Minibinder variants against phosphoribosyl-AMP cyclohydrolase

This site on phosphoribosyl-AMP cyclohydrolase from Zymomonas mobilis subsp. mobilis sets a small, largely nonpolar helical patch among glutamates, lysines and an arginine. A binder has to cover the patch while accommodating charges of both signs, which are costly to strip of water unless they find partners. All structures and effects described here come from computation, and none has been measured by experiment.

Target sequence: MQNDQDYGNKLNPAWDEKGLITAVLTDAKTGLLLMVAHMNKESFELSMATKEATFWSRSRKKIWRKGEESGHVMKIQEIRIDCDQDTLWLKVIPMGPACHTGAQSCFYRLVEDGHLVTIPKDKI

Starting minibinder, 90 residues: GEFEKFLKKFEKIVEKYKGDEKKLYKEGFKLAKSYGKKAGFTKFPKSESQQKVMVRAAIMIYRSVKNLGLLLKKAEERMLYALKYMEALQ

Computed backbone of the complex, before any changes:
């Protein structure tokens, strides 16, 4: 018998023991993986209410909207949740670089043989 | 228009209660609810948590106008969307 968490229509995010859920962001036009962040219940609801990606910073212990100061907000086009509802997939239109380093994606380094290799900007 | 009046009042509340989060959320919610009623909404957050979300959404919209050059018409659309979303949760 199928359980409601995996197969039902009820939105019931599986918040972890710290009240957080993982959020994965991709570029809605290209599919490029941009960044991974966390949301608590409040930042998730705020993201839904504003259609702008808003997160919980574990290190700063506060809510933050991506692009609040730079203007490079992440406009949410679609939100999916995975089968057991413990990870969110946000398809966004980024209004600028997703990474604080200025990179289009935070995933700009390869992991090779115990070290990092930076991916050239044109190959990301 | 009513949205522009709301934003001007909201700016005063944000500045007046800088550093006093409880008063900011309480007064901000009163003002946002008052605007929402004028805009035709009839259901508003009852829980403190959802009231904070509504006020924070309004703060984000206000800051986008003030700091990022968001046009008033676009800001009004965002505020109406947020009010509709919060109404649907009730």
């Amino acid at each position: 018998m199928q359980n409601d968490q995996d197969y039902g229509n009820k939105l019931n995010p599986a918040w972890d023991e710290k009240g957080l859920i993982t959020a994965v962001l991709t570029d809605a036009k290209t599919g490029l993986l941009l960044m991974v962040a966390h949301m608590n219940k409040e930042s998730f609801e705020l993201s839904m209410a504003t259609k702008e990606a808003t997160f919980w910073s574990r290190s700063r212990k506060k809510i933050w909207r991506k692009g609040e100061e730079s203007g490079h907000v992440m406009k949410i086009q679609e939100i999916r949740i995975d089968c057991d509802q413990d990870t969110l997939w946000l398809k966004v239109i980024p209004m600028g670089p997703a990474c604080h380093t200025g990179a289009q994606s935070c995933f700009y380094r390869l992991v090779e043989d115990g070290h990092l290799v930076t991916i050239p900007k044109d190959k990301i | 228009g009513e949205f522009e009046k709301f934003l001007k009042k909201f700016e005063k509340i944000v500045e007046k209660y800088k550093g006093d989060e409880k008063k900011l959320y309480k007064e901000g919610f009163k003002l946002a609810k008052s605007y929402g009623k004028k805009a035709g909404f009839t259901k508003f957050p009852k829980s403190e948590s959802q009231q904070k979300v509504m006020v924070r959404a309004a703060i984000m919209i206000y800051r986008s106008v003030k700091n990022l050059g968001l046009l008033l018409k676009k800001a009004e659309e965002r505020m109406l969307y947020a009010l509709k979303y919060m109404e649907a949760l009730q």

The binder meets the site mainly through helices 3 and 4. Each mutant is made from, and compared with, the incumbent, the best design so far.

M60V shortens a helix 3 methionine that lies against target L46, T50 and R65 and has a backbone hydrogen bond to R65. Predicted recognition of the target is intact, and the starting design remains the incumbent. Valine still reaches T50 and R65, although the L46 contact and the hydrogen bonds to R65 from binder positions 60 and 64 disappear. The remaining packing may be enough.

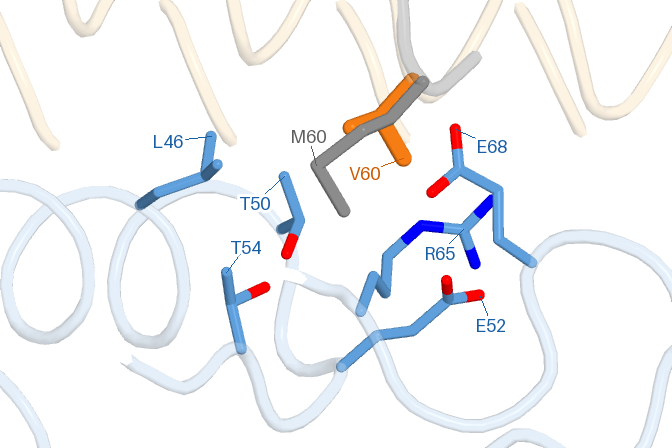
M60V, with the old side chain in gray, the new one in orange, and target residues including L46, T50 and R65 in blue. Here and below, any dashes link polar atoms that lie close in one sampled model; the discussion ignores those that don't recur across predictions.

A57I enlarges a helix 3 alanine that only grazes target L46 and T50. All told, this mutant is predicted to bind more weakly. It yields no reliable bound structure, so crowding by the branched side chain is only a guess.

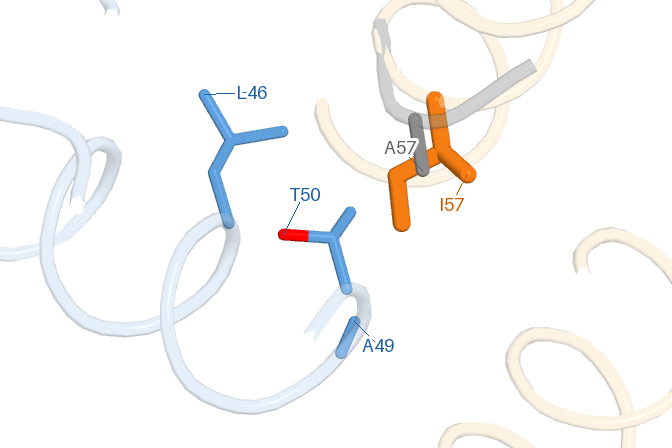
A57I beside target L46, A49 and T50.

L89P replaces a leucine at the end of helix 4 that is in marginal contact with target E45. The model expects binding to hold, and leucine stays. Proline makes no consistent contact with the target, and its tendency to break helices probably matters little so near the terminus.

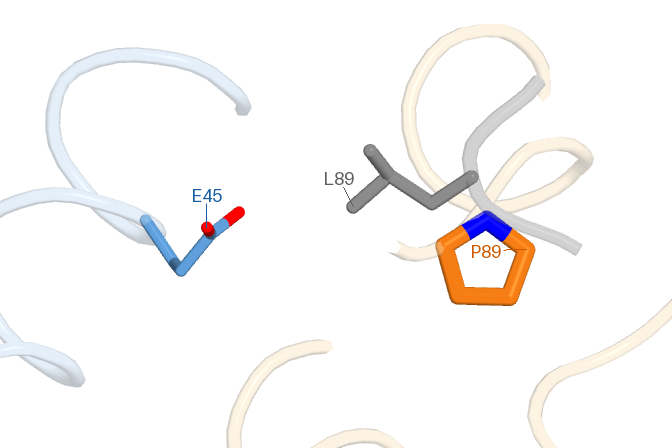
L89P beside target E45.

A82F puts an aromatic ring where a helix 4 alanine rests on target A49. Computed recognition is far poorer. The complex cannot be modelled with confidence, but a large, rigid ring may not fit where the helices approach so closely.

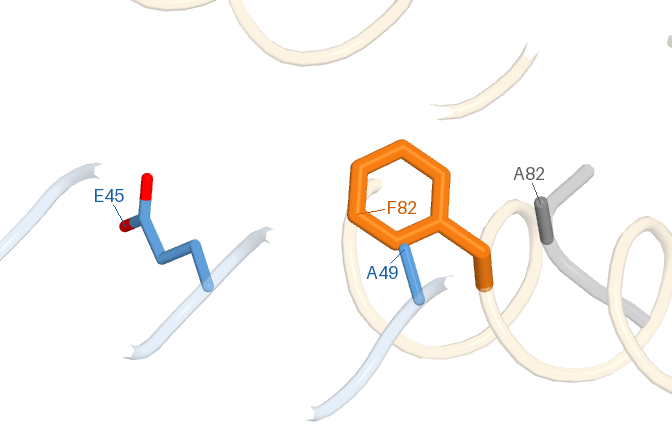
A82F with target E45 and A49.

V53M lengthens a helix 3 valine that sits against target E45 and L46. On balance, the mutant is expected to bind more weakly. No dependable bound arrangement emerges, so there are no contacts to explain the loss.

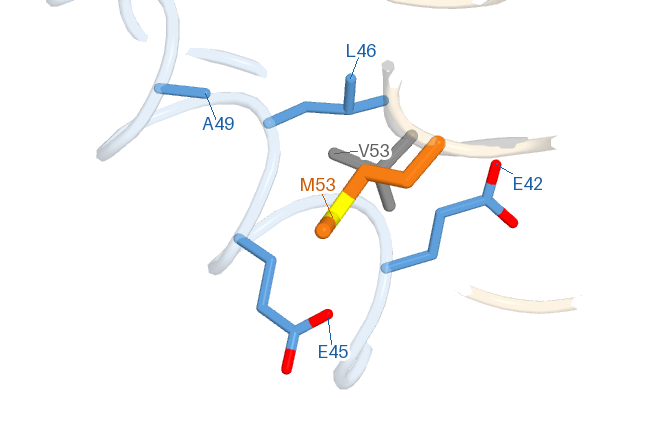
V53M with target E42, E45, L46 and A49.

S64D places a carboxylate where a helix 3 serine hydrogen bonds to target R65. The model expects binding to rise sharply, and the mutant becomes the incumbent. Aspartate forms a salt bridge with R65, which apparently outweighs the like charge of nearby target E52. Elsewhere, binder R56 gains packing against target E42, and binder L68 loses touch with target G71.

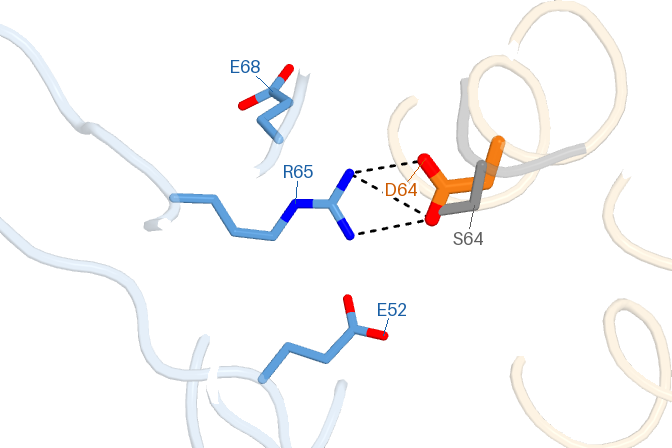
S64D among target E52, R65 and E68.

R78T removes a helix 4 arginine that pairs with target E52 while lying near the like charge of target R65. Recognition is predicted to be poorer. Threonine merely brushes target T50, suggesting that the lost salt bridge is worth more than the relief from repulsion.

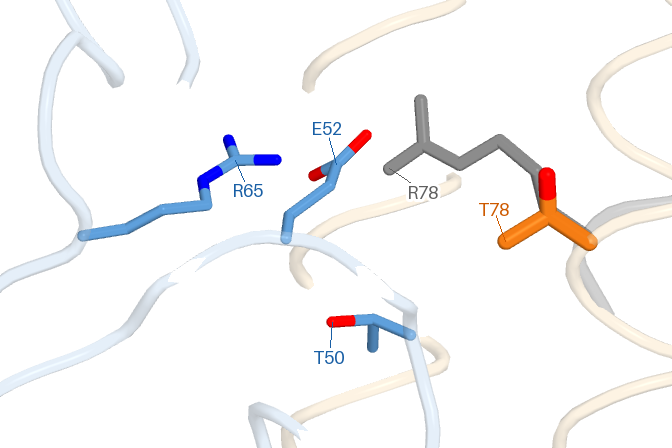
R78T with target T50, E52 and R65.

R56L replaces a helix 3 arginine that lies across target E42 and L46 and forms a salt bridge with E42. Overall, the mutant is predicted to bind more strongly, and R56L is carried forward. Leucine keeps only the L46 contact. A nonpolar partner for L46 seems more useful than this ion pair, perhaps because arginine pays more to shed water and hold still.

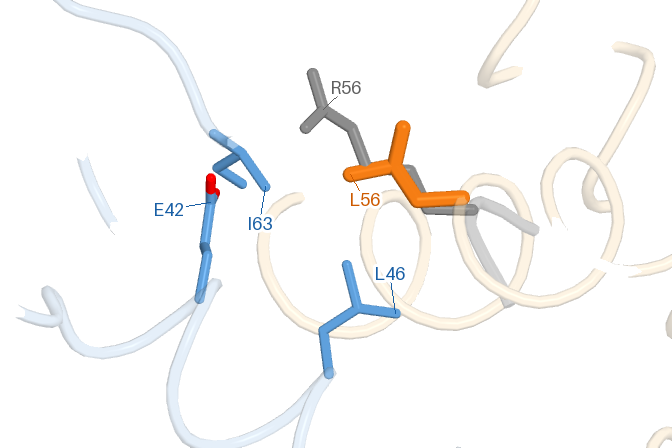
R56L near target E42, L46 and I63.

A82S adds a hydroxyl to the alanine facing target A49. Binding is expected to hold, and the incumbent is unchanged. Serine hydrogen bonds to the A49 backbone, which may just repay the cost of burying a polar group.

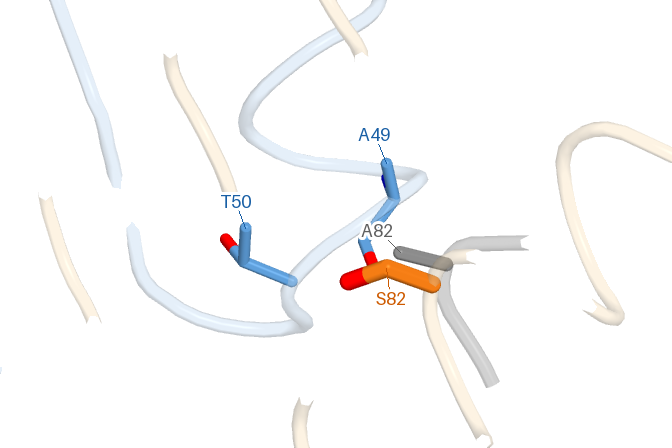
A82S beside target A49 and T50.

Y81I exchanges a helix 4 tyrosine that covers target A49 and K51 for a branched aliphatic residue. Modelled recognition is poorer. Isoleucine touches K51 but loses A49, and a hydrogen bond regained between binder Y85 and target E45 does not compensate. The ring's reach probably lets it span this surface.

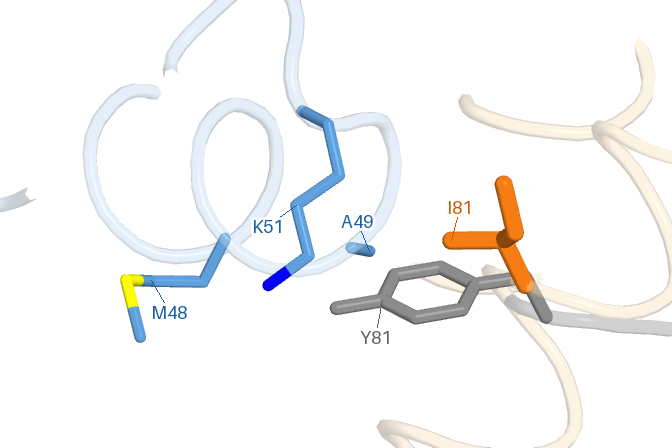
Y81I with target M48, A49 and K51.

A82L brings a larger aliphatic side chain to the alanine's place against target A49. All told, the mutant is predicted to bind no differently, so alanine stays. Leucine hardly meets A49, and binder V53 loses a contact with target E42. Leucine may be able to turn aside in a way that phenylalanine cannot.

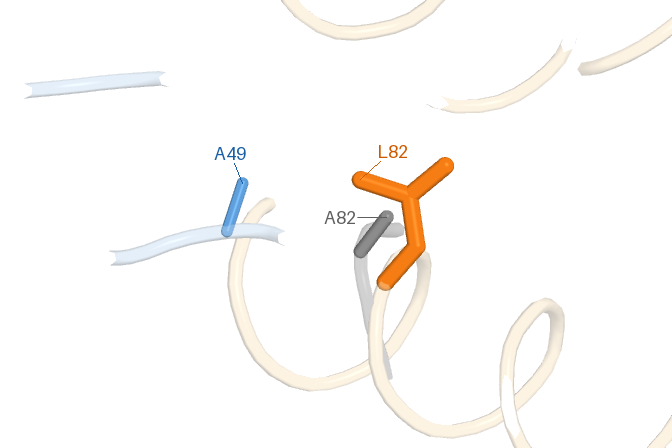
A82L beside target A49.

L68H changes a binder loop leucine that, in the incumbent, leans on target S70. The model expects binding to rise, and L68H joins the incumbent. Histidine contacts target S70 and G71 and hydrogen bonds to the backbone of target E68. A polar ring plausibly suits this stretch, where small residues leave backbone accessible.

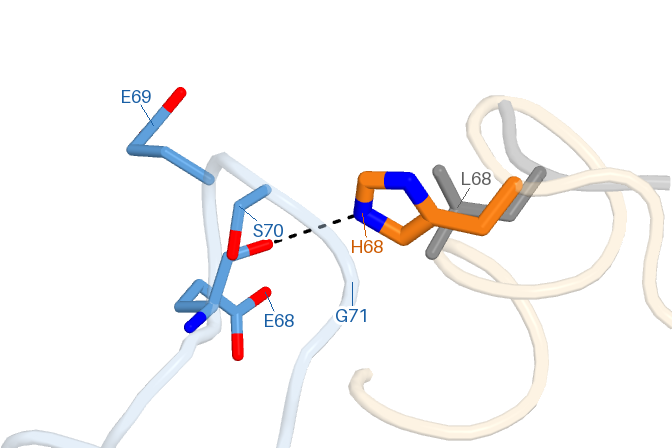
Binder mutation L68H with target E68, E69, S70 and G71.

Y85F removes the hydroxyl from a helix 4 tyrosine that rests against target M48 and A49. Predicted recognition is better, and the mutation is kept. Phenylalanine preserves that packing, while binder L89 settles against target E45 and binder R78 is no longer close to target R65. The hydroxyl's hydrogen bond to E45, seen in the starting design, is already absent before this mutation, so removing an unpaired polar group may be the benefit.

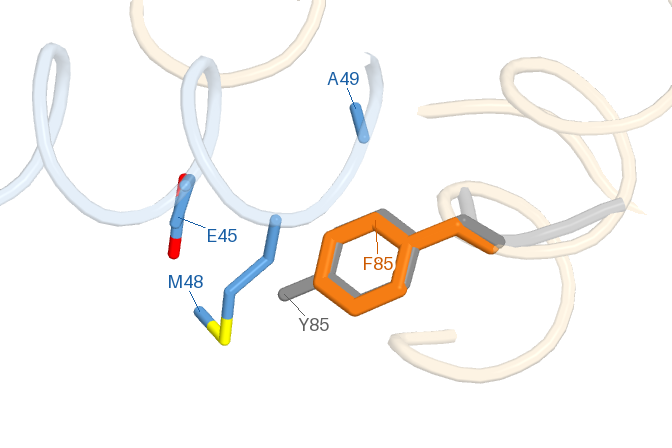
Y85F with target E45, M48 and A49.

A82E introduces a charge at the alanine that contacts target A49. Taken as a whole, the mutant is computed to bind more weakly. Glutamate lies against target T50 instead, and binder R78 again approaches target R65. A carboxylate without a salt bridge is probably costlier in this close space than neutral serine or leucine.

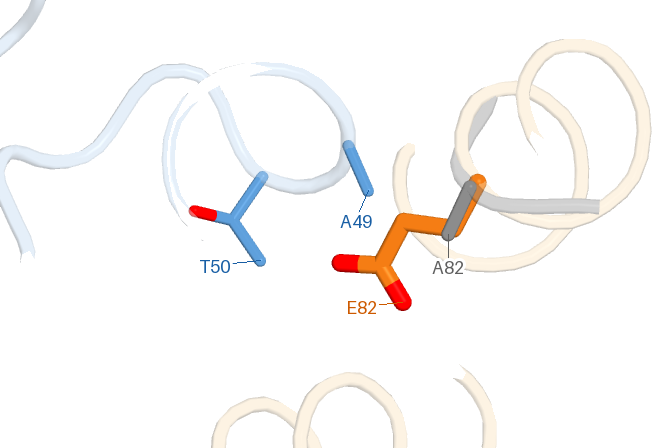
A82E beside target A49 and T50.

L56I swaps the leucine on target L46 for its isomer. The model expects binding to hold, and leucine is retained. Isoleucine makes the same contact, suggesting that nonpolar character matters more here than exact shape.

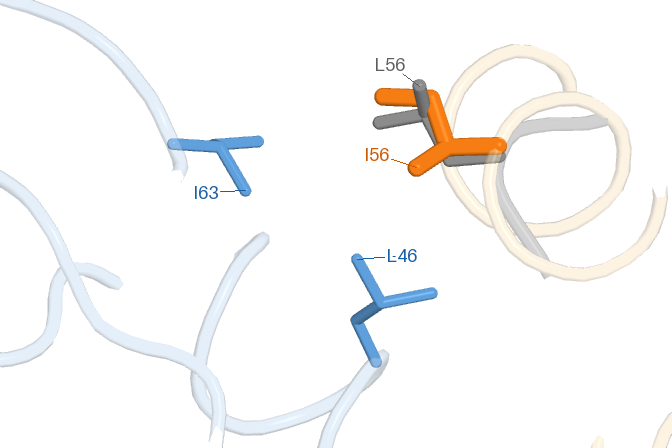
L56I near target L46 and I63.

V53M is now made in the current incumbent, whose valine nestles among target E42, E45 and L46. Recognition is predicted to be far poorer. Methionine keeps E45 and L46 but loses E42. Binder S49, A82 and L89 also lose their packing on target E42, A49 and E45, respectively, and binder R78 nears target R65. The longer side chain may lever both helices out of place, which would also fit the earlier V53M result.

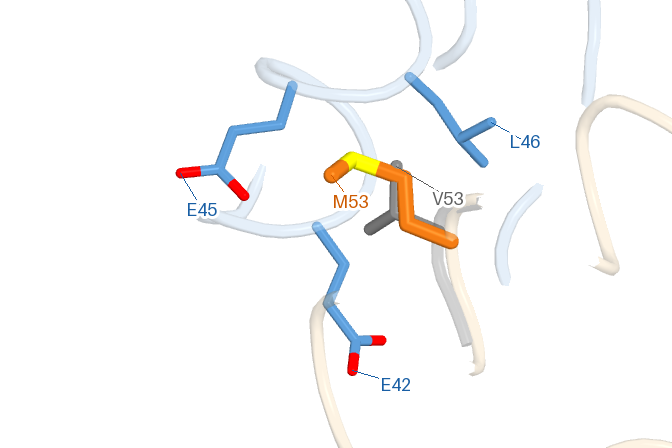
V53M among target E42, E45 and L46.

The best design overall is R56L/S64D/L68H/Y85F. Its interface is modelled with confidence, and its predicted binding is far better than that of the starting design.

Final sequence: GEFEKFLKKFEKIVEKYKGDEKKLYKEGFKLAKSYGKKAGFTKFPKSESQQKVMVLAAIMIYRDVKNHGLLLKKAEERMLYALKFMEALQ

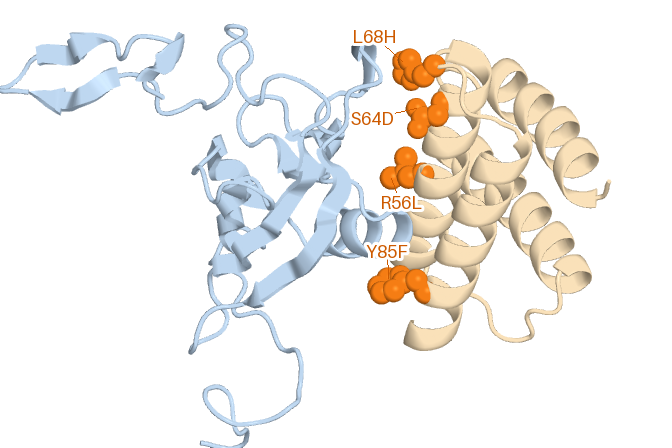
The whole final complex, with the target in pale blue, the binder in pale orange and the R56L/S64D/L68H/Y85F side chains as orange spheres.

The predictions favor a close-fitting nonpolar center. On binder helix 3, that means compact valine at 53, alanine at 57, leucine or isoleucine at 56 against target L46, and methionine or valine at 60. On helix 4, it means tyrosine at 81 over target A49 and K51, and phenylalanine at 85 over target M48 and A49. Alanine suffices at binder position 82, where serine and leucine are tolerated.

Around this center, they favor specific polar partners: aspartate at binder position 64 for target R65, arginine at 78 for target E52, and histidine at 68 for the backbone of target E68. The binder changes to avoid are methionine at 53, isoleucine at 57, phenylalanine or glutamate at 82, and giving up the salt bridge at 78 or the ring at 81.